Scientist: The target is a DUF309 domain-containing protein from Spirochaetia: MPPIQLPESKLNQFVHCINAGEYYEAHEVMEEIWILNDQPRPSILQSFIQIAASLEHMKRENINGARALAMRALHDVHNVNPLNEHRWDLATFLSDFERYAAGDFKGKPPNILNITS

The starting minibinder is: MTEAERRAAELIALLAEAAEEVREHPSPKMAEETMRVLNASYDHADENGDLDLVDAAFDFELEFMKEVRRNR

In silico complex, binder last:
């Protein structure tokens, strides 16, 4: 399988949308990255789209949809190749989202932070 | 087949029918009915841990969002 193409500008856009609570827009940006890579299934890209969709459903107070999408996204996260990303701490975001979803989406949703060097 | 499995199959069939109708006859009224089927699908999948039903609902939701953008 070829390496995942992850344009820096689109990844930055995804991160900023997540951190701004703009989850519908975050989902659109990640879907563009997914399409660029020929829409692989299963893939970590699909999982990020589903996480953005989960957070959007929770923002709209649809917890059943949020939980369903989280369950599905997290099922694949541990079974797919991780992104080779050195600037943004996506691994910590995934772990924080897993805990957020397990706690029924209480409190503030997780942010994506820079990797501390 | 369990009752939960029978309902999941019914919801998948309804999602497929809704996808065809949205593509052929998009309208605000169709969008409302479509969202009802989508929400019922997520509710059932959440209640039963049904990953296949989540995928069906998610794929339908992505297709629906594309049709909305295309018509704007």
């Amino acid at each position: 399988m070829p390496p995942i193409q992850l344009p820096e500008s689109k990844l930055n856009q995804f991160v900023h949308c997540i951190n701004a609570g703009e989850y519908y827009e975050a989902h659109e940006v990640m879907e563009e990255i997914w399409i660029l890579n020929d829409q692989p299934r299963p893939s970590i890209l699909q999982s990020f789209i589903q996480i953005a969709a989960s957070l959007e459903h929770m923002k709209r107070e649809n917890i059943n949809g949020a939980r369903a999408l989280a369950m599905r996204a997290l099922h694949d996260v541990h079974n797919v190749n991780p992104l080779n990303e050195h600037r943004w701490d996506l691994a910590t975001f995934l772990s924080d989202f897993e805990r957020y979803a397990a706690g029924d989406f209480k409190g503030k949703p997780p942010n994506i932070l820079n990797i501390t060097s | 087949m369990t009752e939960a499995e029978r309902r999941a199959a019914e919801l998948i069939a309804l999602l497929a029918e809704a996808a065809e109708e949205v593509r052929e006859h998009p309208s605000p009224k169709m969008a409302e009915e479509t969202m009802r089927v989508l929400n019922a699908s997520y509710d059932h999948a959440d209640e039963n841990g049904d990953l296949d039903l989540v995928d069906a609902a998610f794929d339908f939701e992505l297709e629906f969002m594309k049709e909305v953008r295309r018509n704007r």

All structures and binding outcomes here are computed predictions rather than measurements.

What happens with the binder edits Glu61Leu, Leu62Arg and Lys66Ser?

Colleague: They are predicted to weaken binding greatly. In helix 3, Leu61 trades a hydrogen bond to target His57 for packing on Gln50, Ala53 and Leu69. Ser66 loses the salt bridge to target Glu31, although Arg62 forms one and touches Trp34. The binder also sits differently, so no single edit can be blamed.

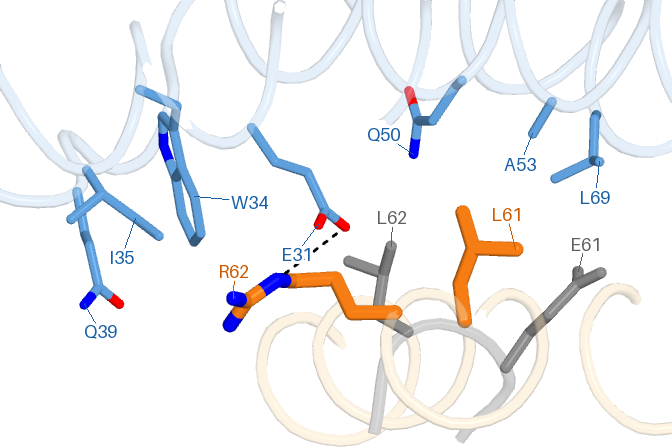
Leu62Arg and Glu61Leu, with old side chains gray, new ones orange, and target residues including Glu31, Trp34 and Leu69 blue. Only one of the repeated predictions is pictured each time, with dashes for its possible hydrogen bonds; some don't hold up in repeat predictions, and the text doesn't count them.

Scientist: What about Met65Asn, in the same helix?

Colleague: This mutant is more likely to bind, by the model. Methionine lies against target Tyr24 and His27, while the shorter asparagine keeps only Tyr24. A compact polar group may suit this spot, but the contacts don't explain the gain. The mutant becomes the parent for further edits.

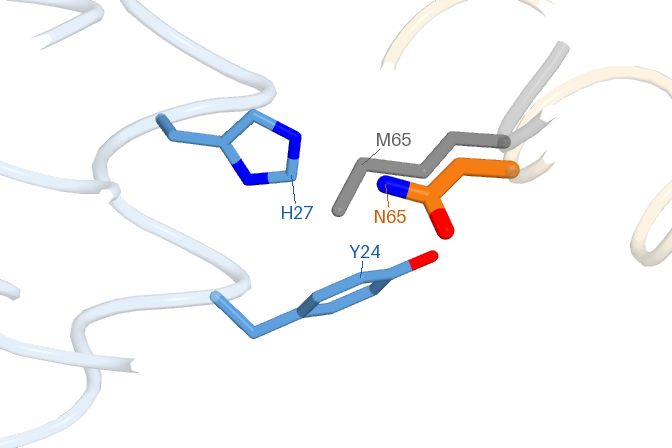
Met65Asn beside target Tyr24 and His27.

Scientist: And Asp46Asn, Phe58Arg and Asp59Glu?

Colleague: That combination is far inferior by the score. Salt bridges to target Arg67 and Arg41 disappear, along with a hydrogen bond to Asn64. Arg58 hydrogen-bonds to target His27 but abandons phenylalanine's packing on Ile49, Gln50 and Leu69, a largely nonpolar patch that probably disfavors a charge. The binder shifts, and its Tyr42, Asp55 and Leu62 lose contacts too.

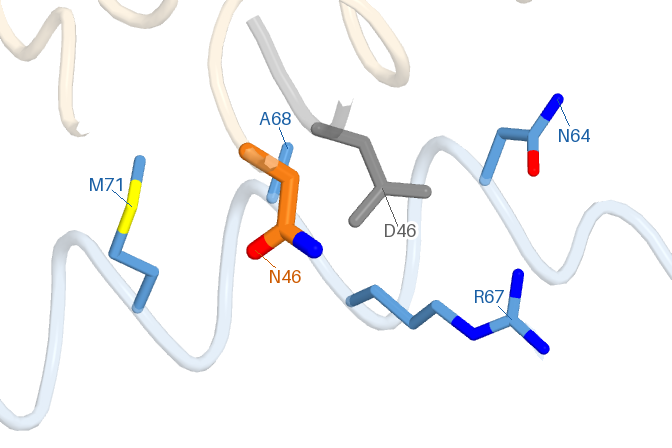
Asp46Asn near target Asn64 and Arg67.

Scientist: How do Ala31Ser, Glu33Arg and Val54Thr fare?

Colleague: They are predicted to strengthen binding, and all three join the parent. Binder positions 31, in a loop, and 33, in helix 2, make no lasting target contact before or after. Thr54 adds a hydroxyl while keeping valine's packing on target Ala68, Leu69 and Arg72. Elsewhere, binder Phe58 reaches target Ala53, and binder Arg69 gains a salt bridge to target Glu31, which binder Leu62 stops touching. Which edit helps is unresolved.

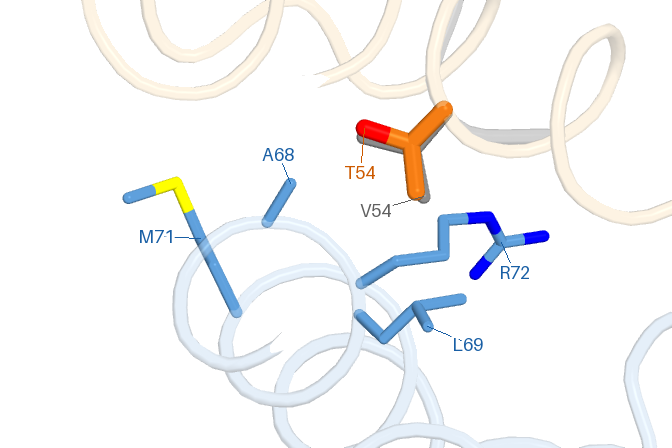
Val54Thr with target Ala68, Leu69 and Arg72.

Scientist: What does Asp55Asn do in helix 3?

Colleague: Predicted binding is about the same, so the parent stays. The neutral amide loses the salt bridge to target Arg72 but still packs there and hydrogen-bonds to Gln50. Binder Phe58 slips off target Ala53. The charge at 55 appears dispensable.

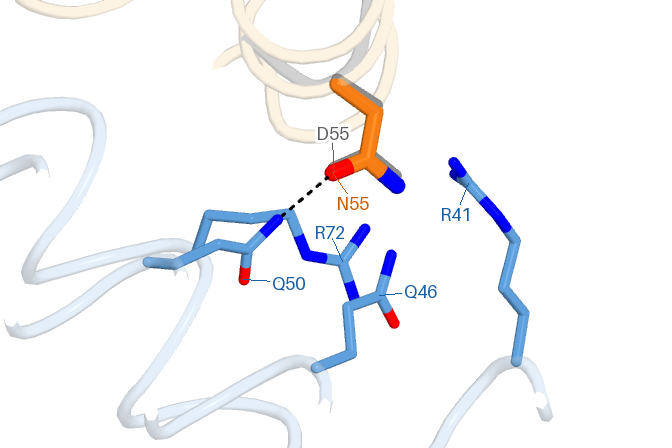
Asp55Asn near target Gln50 and Arg72.

Scientist: And Asp55Gln?

Colleague: It is level with the parent by the score, and isn't kept. The longer amide hydrogen-bonds to target Gln46, Gln50 and Arg72, while the salt bridge and binder Phe58's contact with target Ala53 go again. Extra hydrogen bonds bring no evident net gain.

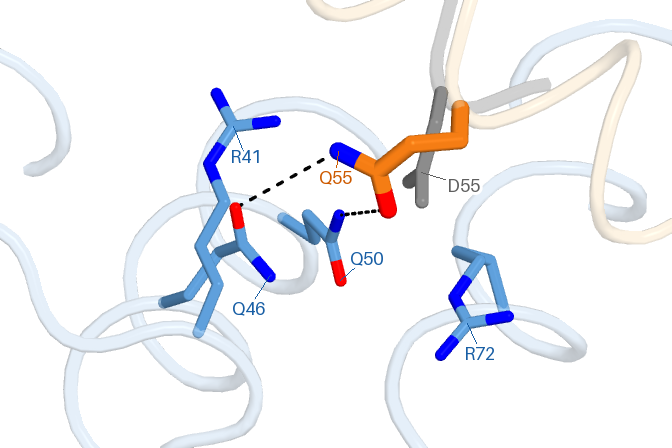
Asp55Gln among target Gln46, Gln50 and Arg72.

Scientist: What comes of Phe58Thr?

Colleague: The mutant is much less likely to bind, by the model, which cannot place it reliably. Phenylalanine in helix 3 spans target Ile49, Gln50, Ala53 and Leu69. Threonine is probably too small and polar to fill that space.

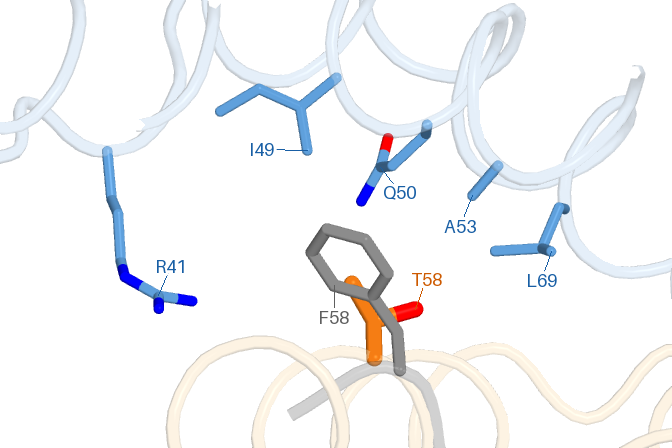
Phe58Thr with target Ile49, Gln50, Ala53 and Leu69.

Scientist: How about Asp46Gln, Phe58Met and Glu61Gln?

Colleague: Binding is predicted to weaken sharply, with no dependable bound arrangement. The edits remove the aromatic ring and neutralize the acids that engage target Asn64, Arg67 and His57. Any of those losses could matter.

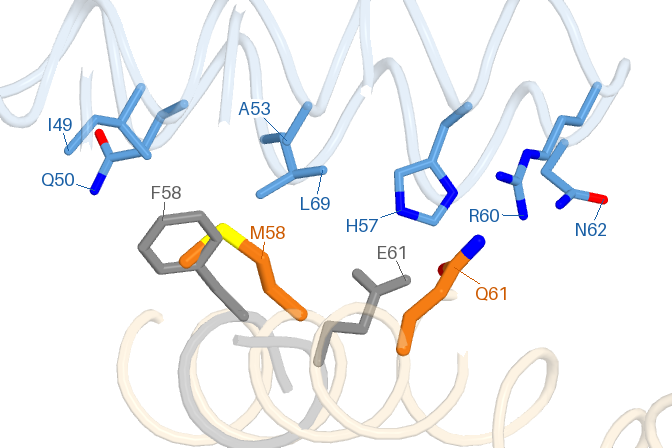
Phe58Met and Glu61Gln near target Ile49, His57 and Leu69.

Scientist: What about Tyr42Ser, in helix 2?

Colleague: By the score it is far inferior, and its placement is uncertain. Tyrosine covers target His57, Gly65 and Leu69. Glycine's lack of a side chain probably leaves room for a broad ring, which serine cannot replace.

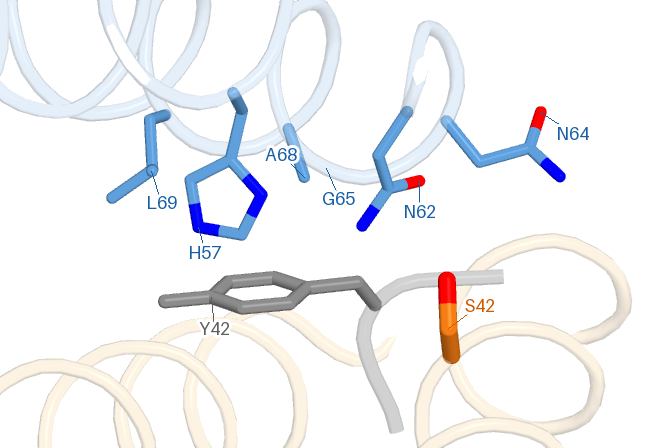
Tyr42Ser beside target His57, Gly65 and Leu69.

Scientist: And Asp46Ser, Thr54Val and Asn65Phe?

Colleague: Together they make binding less likely, by the model. Ser46 touches target Ala68 but gives up the Asn64 hydrogen bond and Arg67 salt bridge. Val54 and Phe65 keep their predecessors' partners. Binder Asn39 and Asp43 gain hydrogen bonds to target Asn62 and Asn64 respectively, apparently without compensating.

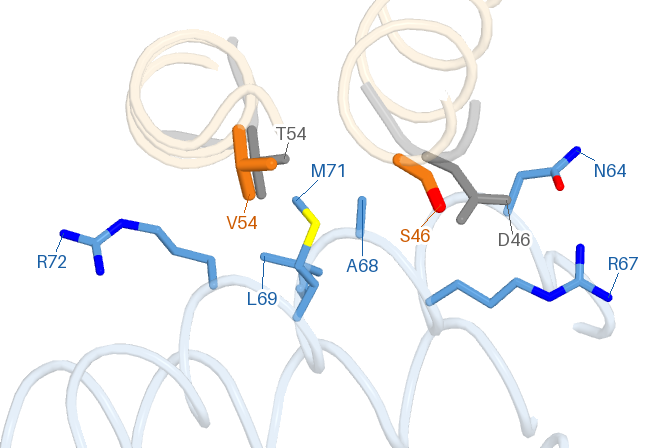
Thr54Val and Asp46Ser with target Asn64, Arg67, Ala68 and Arg72.

Scientist: What follows from Tyr42Phe, Asp43Asn and Asp55Trp?

Colleague: A large weakening is predicted, and the new contacts cannot be trusted. Position 42 loses its hydroxyl, and 43, beside target Asn64, loses its charge. Bulky tryptophan may fit poorly by target Gln50 and Arg72, though its effect isn't isolated.

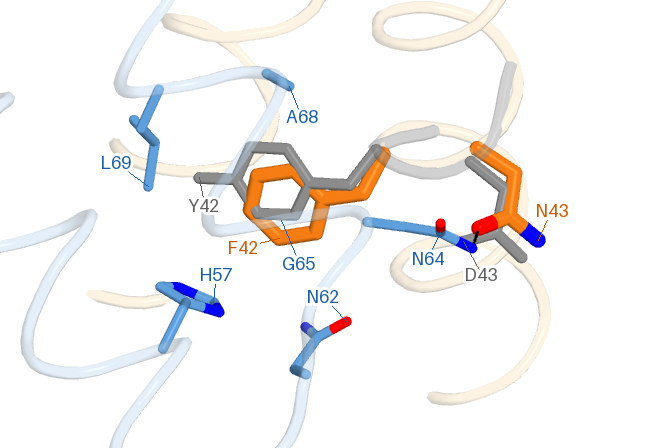
Tyr42Phe and Asp43Asn near target His57, Asn64 and Gly65.

Scientist: How do Ala45Val, Glu61Leu and Lys66Met compare with the parent?

Colleague: They are far inferior by the score, with no convincing docked position. Valine adds bulk where alanine grazes target Ala68. The other edits remove the groups that hydrogen-bond to target His57 and pair with Glu31, suggesting those sites prefer polar partners.

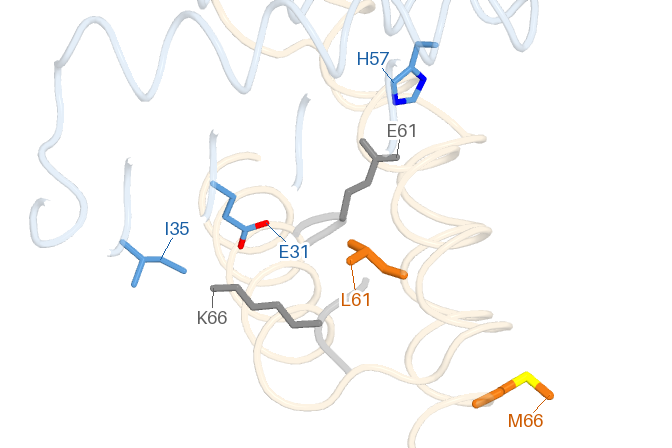
Glu61Leu and Lys66Met laid onto the parent's pose, with target Glu31, Ile35 and His57.

Scientist: What about Asp43Ser, Glu61His and Asn65Trp?

Colleague: The model finds this mutant much less likely to bind. Ser43 adds a hydrogen bond to target Asn64, and Trp65 reaches target His27 as well as Tyr24. However, His61 only brushes target His57. Losing glutamate's hydrogen bond there is one plausible cause.

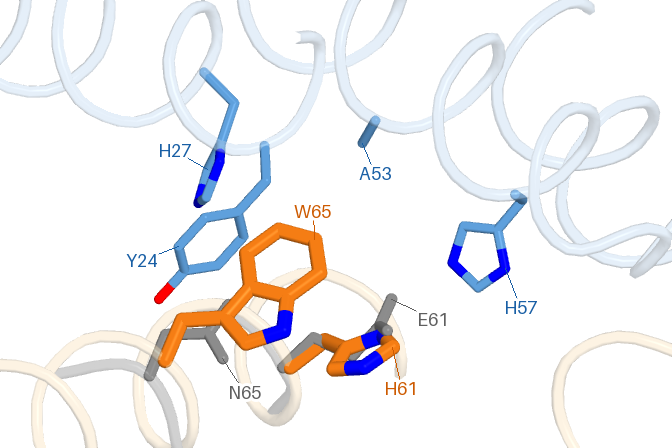
Asn65Trp and Glu61His beside target Tyr24, His27 and His57.

Scientist: And Phe58Trp alone?

Colleague: Predicted binding hardly changes, so phenylalanine stays. Tryptophan keeps target Ile49, Gln50 and Leu69, loses Ala53, adds Trp34 and Gln46, and hydrogen-bonds to His27. The site seems to accept a larger ring without rewarding it.

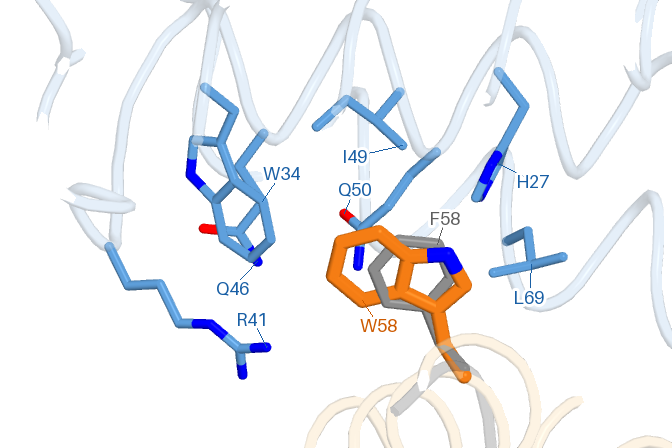
Phe58Trp among target His27, Trp34, Ile49 and Leu69.

Scientist: What do Met35Ala, Asn65Phe and Arg69Tyr give?

Colleague: They are predicted to weaken binding. Neither residue at binder position 35 holds a target contact, and Phe65 still rests on target Tyr24. Tyr69 loses arginine's salt bridges to target Glu28 and Glu31 and gains nothing steady, so that acidic patch may need a positive partner.

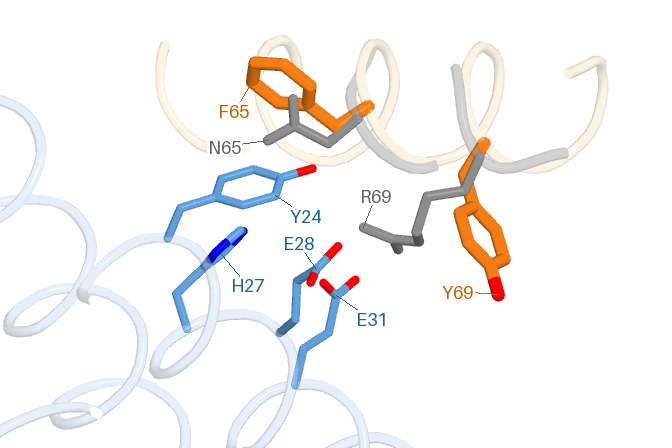
Asn65Phe and Arg69Tyr near target Tyr24, Glu28 and Glu31.

Scientist: How about Tyr42Gly, Leu51Val and Leu62Phe?

Colleague: Binding becomes far less likely, by the model, and no reliable complex emerges. Glycine removes the ring at 42 and may loosen helix 2. Valine shortens the side chain facing target Met71, Arg72 and His75, while phenylalanine enlarges the one facing Trp34. Given Tyr42Ser, ring loss alone might suffice.

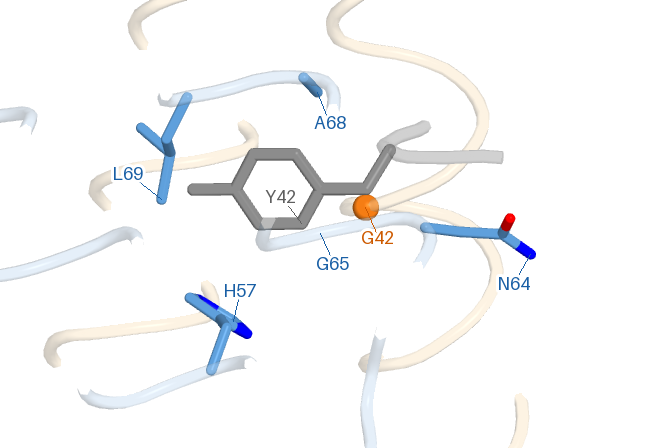
Tyr42Gly with target His57, Gly65 and Leu69.

Scientist: And Asp46Trp, Leu51His and Phe58Tyr?

Colleague: The score rates them far inferior. Trp46 exchanges aspartate's polar bonds for packing on target Arg67, Ala68 and Met71. His51 loses target His75, and Tyr58 loses target Gln50 and Ala53. Binder Asp55 also drops its hydrogen bond to target Gln50, although binder Asp43 gains one to target Asn64. Both lost charge pairing and poorer packing could contribute.

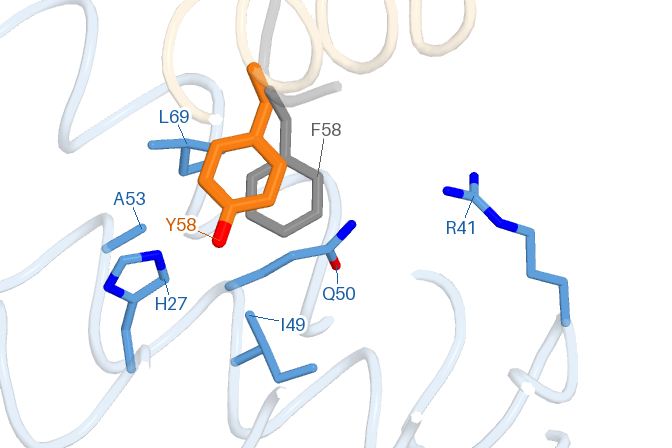
Phe58Tyr near target Ile49, Gln50, Ala53 and Leu69.

Scientist: What does Leu51Phe do in helix 3?

Colleague: It leaves predicted binding essentially unchanged and isn't adopted. Both side chains lie against target Met71, Arg72 and His75, so either hydrophobic shape seems adequate. Binder Phe58 loses touch with target Ala53.

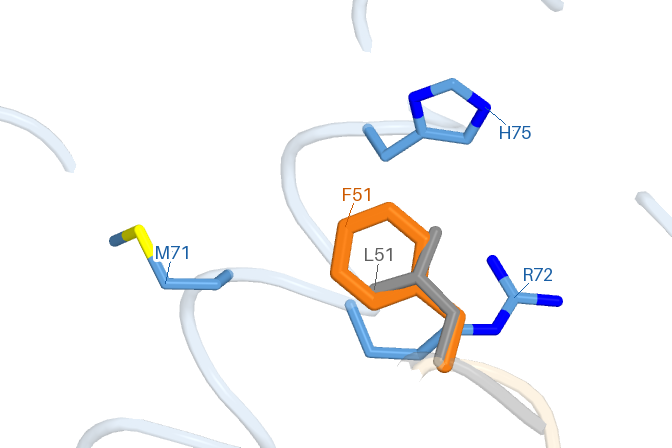
Leu51Phe beside target Met71, Arg72 and His75.

Scientist: And His25Asn?

Colleague: The mutant is about as likely to bind as the parent, by the model, so histidine remains. Neither residue in this binder loop steadily touches the target, which probably explains the indifference.

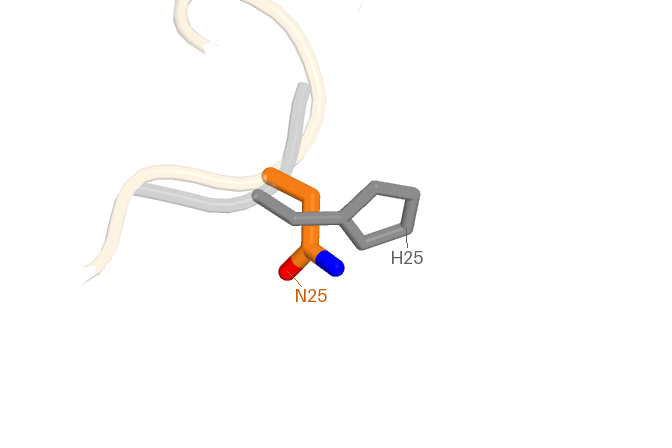
His25Asn, with no target residue close enough to draw.

Scientist: Which design is best overall?

Colleague: The parent carrying Ala31Ser, Glu33Arg, Val54Thr and Met65Asn is far superior to the start by the score, and its interface is confidently modelled. Its sequence is: MTEAERRAAELIALLAEAAEEVREHPSPKMSERTMRVLNASYDHADENGDLDLTDAAFDFELEFNKEVRRNR

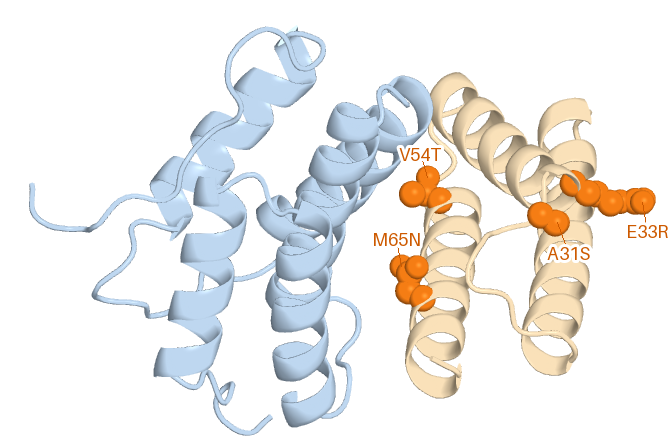
The final complex, with the target pale blue, the binder pale orange and side chains changed from the start as orange spheres.

Scientist: So what does this target want from a binder?

Colleague: The predictions favor large rings at binder positions 42 and 58: tyrosine over target His57, Gly65 and Leu69, and phenylalanine or tryptophan against target Ile49, Gln50 and Leu69. Leucine or phenylalanine serves at binder position 51, and asparagine beats methionine at 65. Threonine fits at 54, though its own benefit is unproven.

Around that core, they favor binder Asp46 facing target Asn64 and Arg67, Glu61 facing target His57, and Lys66 and Arg69 facing the target's acidic Glu28 and Glu31 patch. Those preferences are less certain because they come from combined edits. Binder position 55 accepts aspartate, asparagine or glutamine, all hydrogen-bonding to target Gln50. The predictions argue against small polar replacements for either ring, and against trading those surrounding charged partners for extra bulk.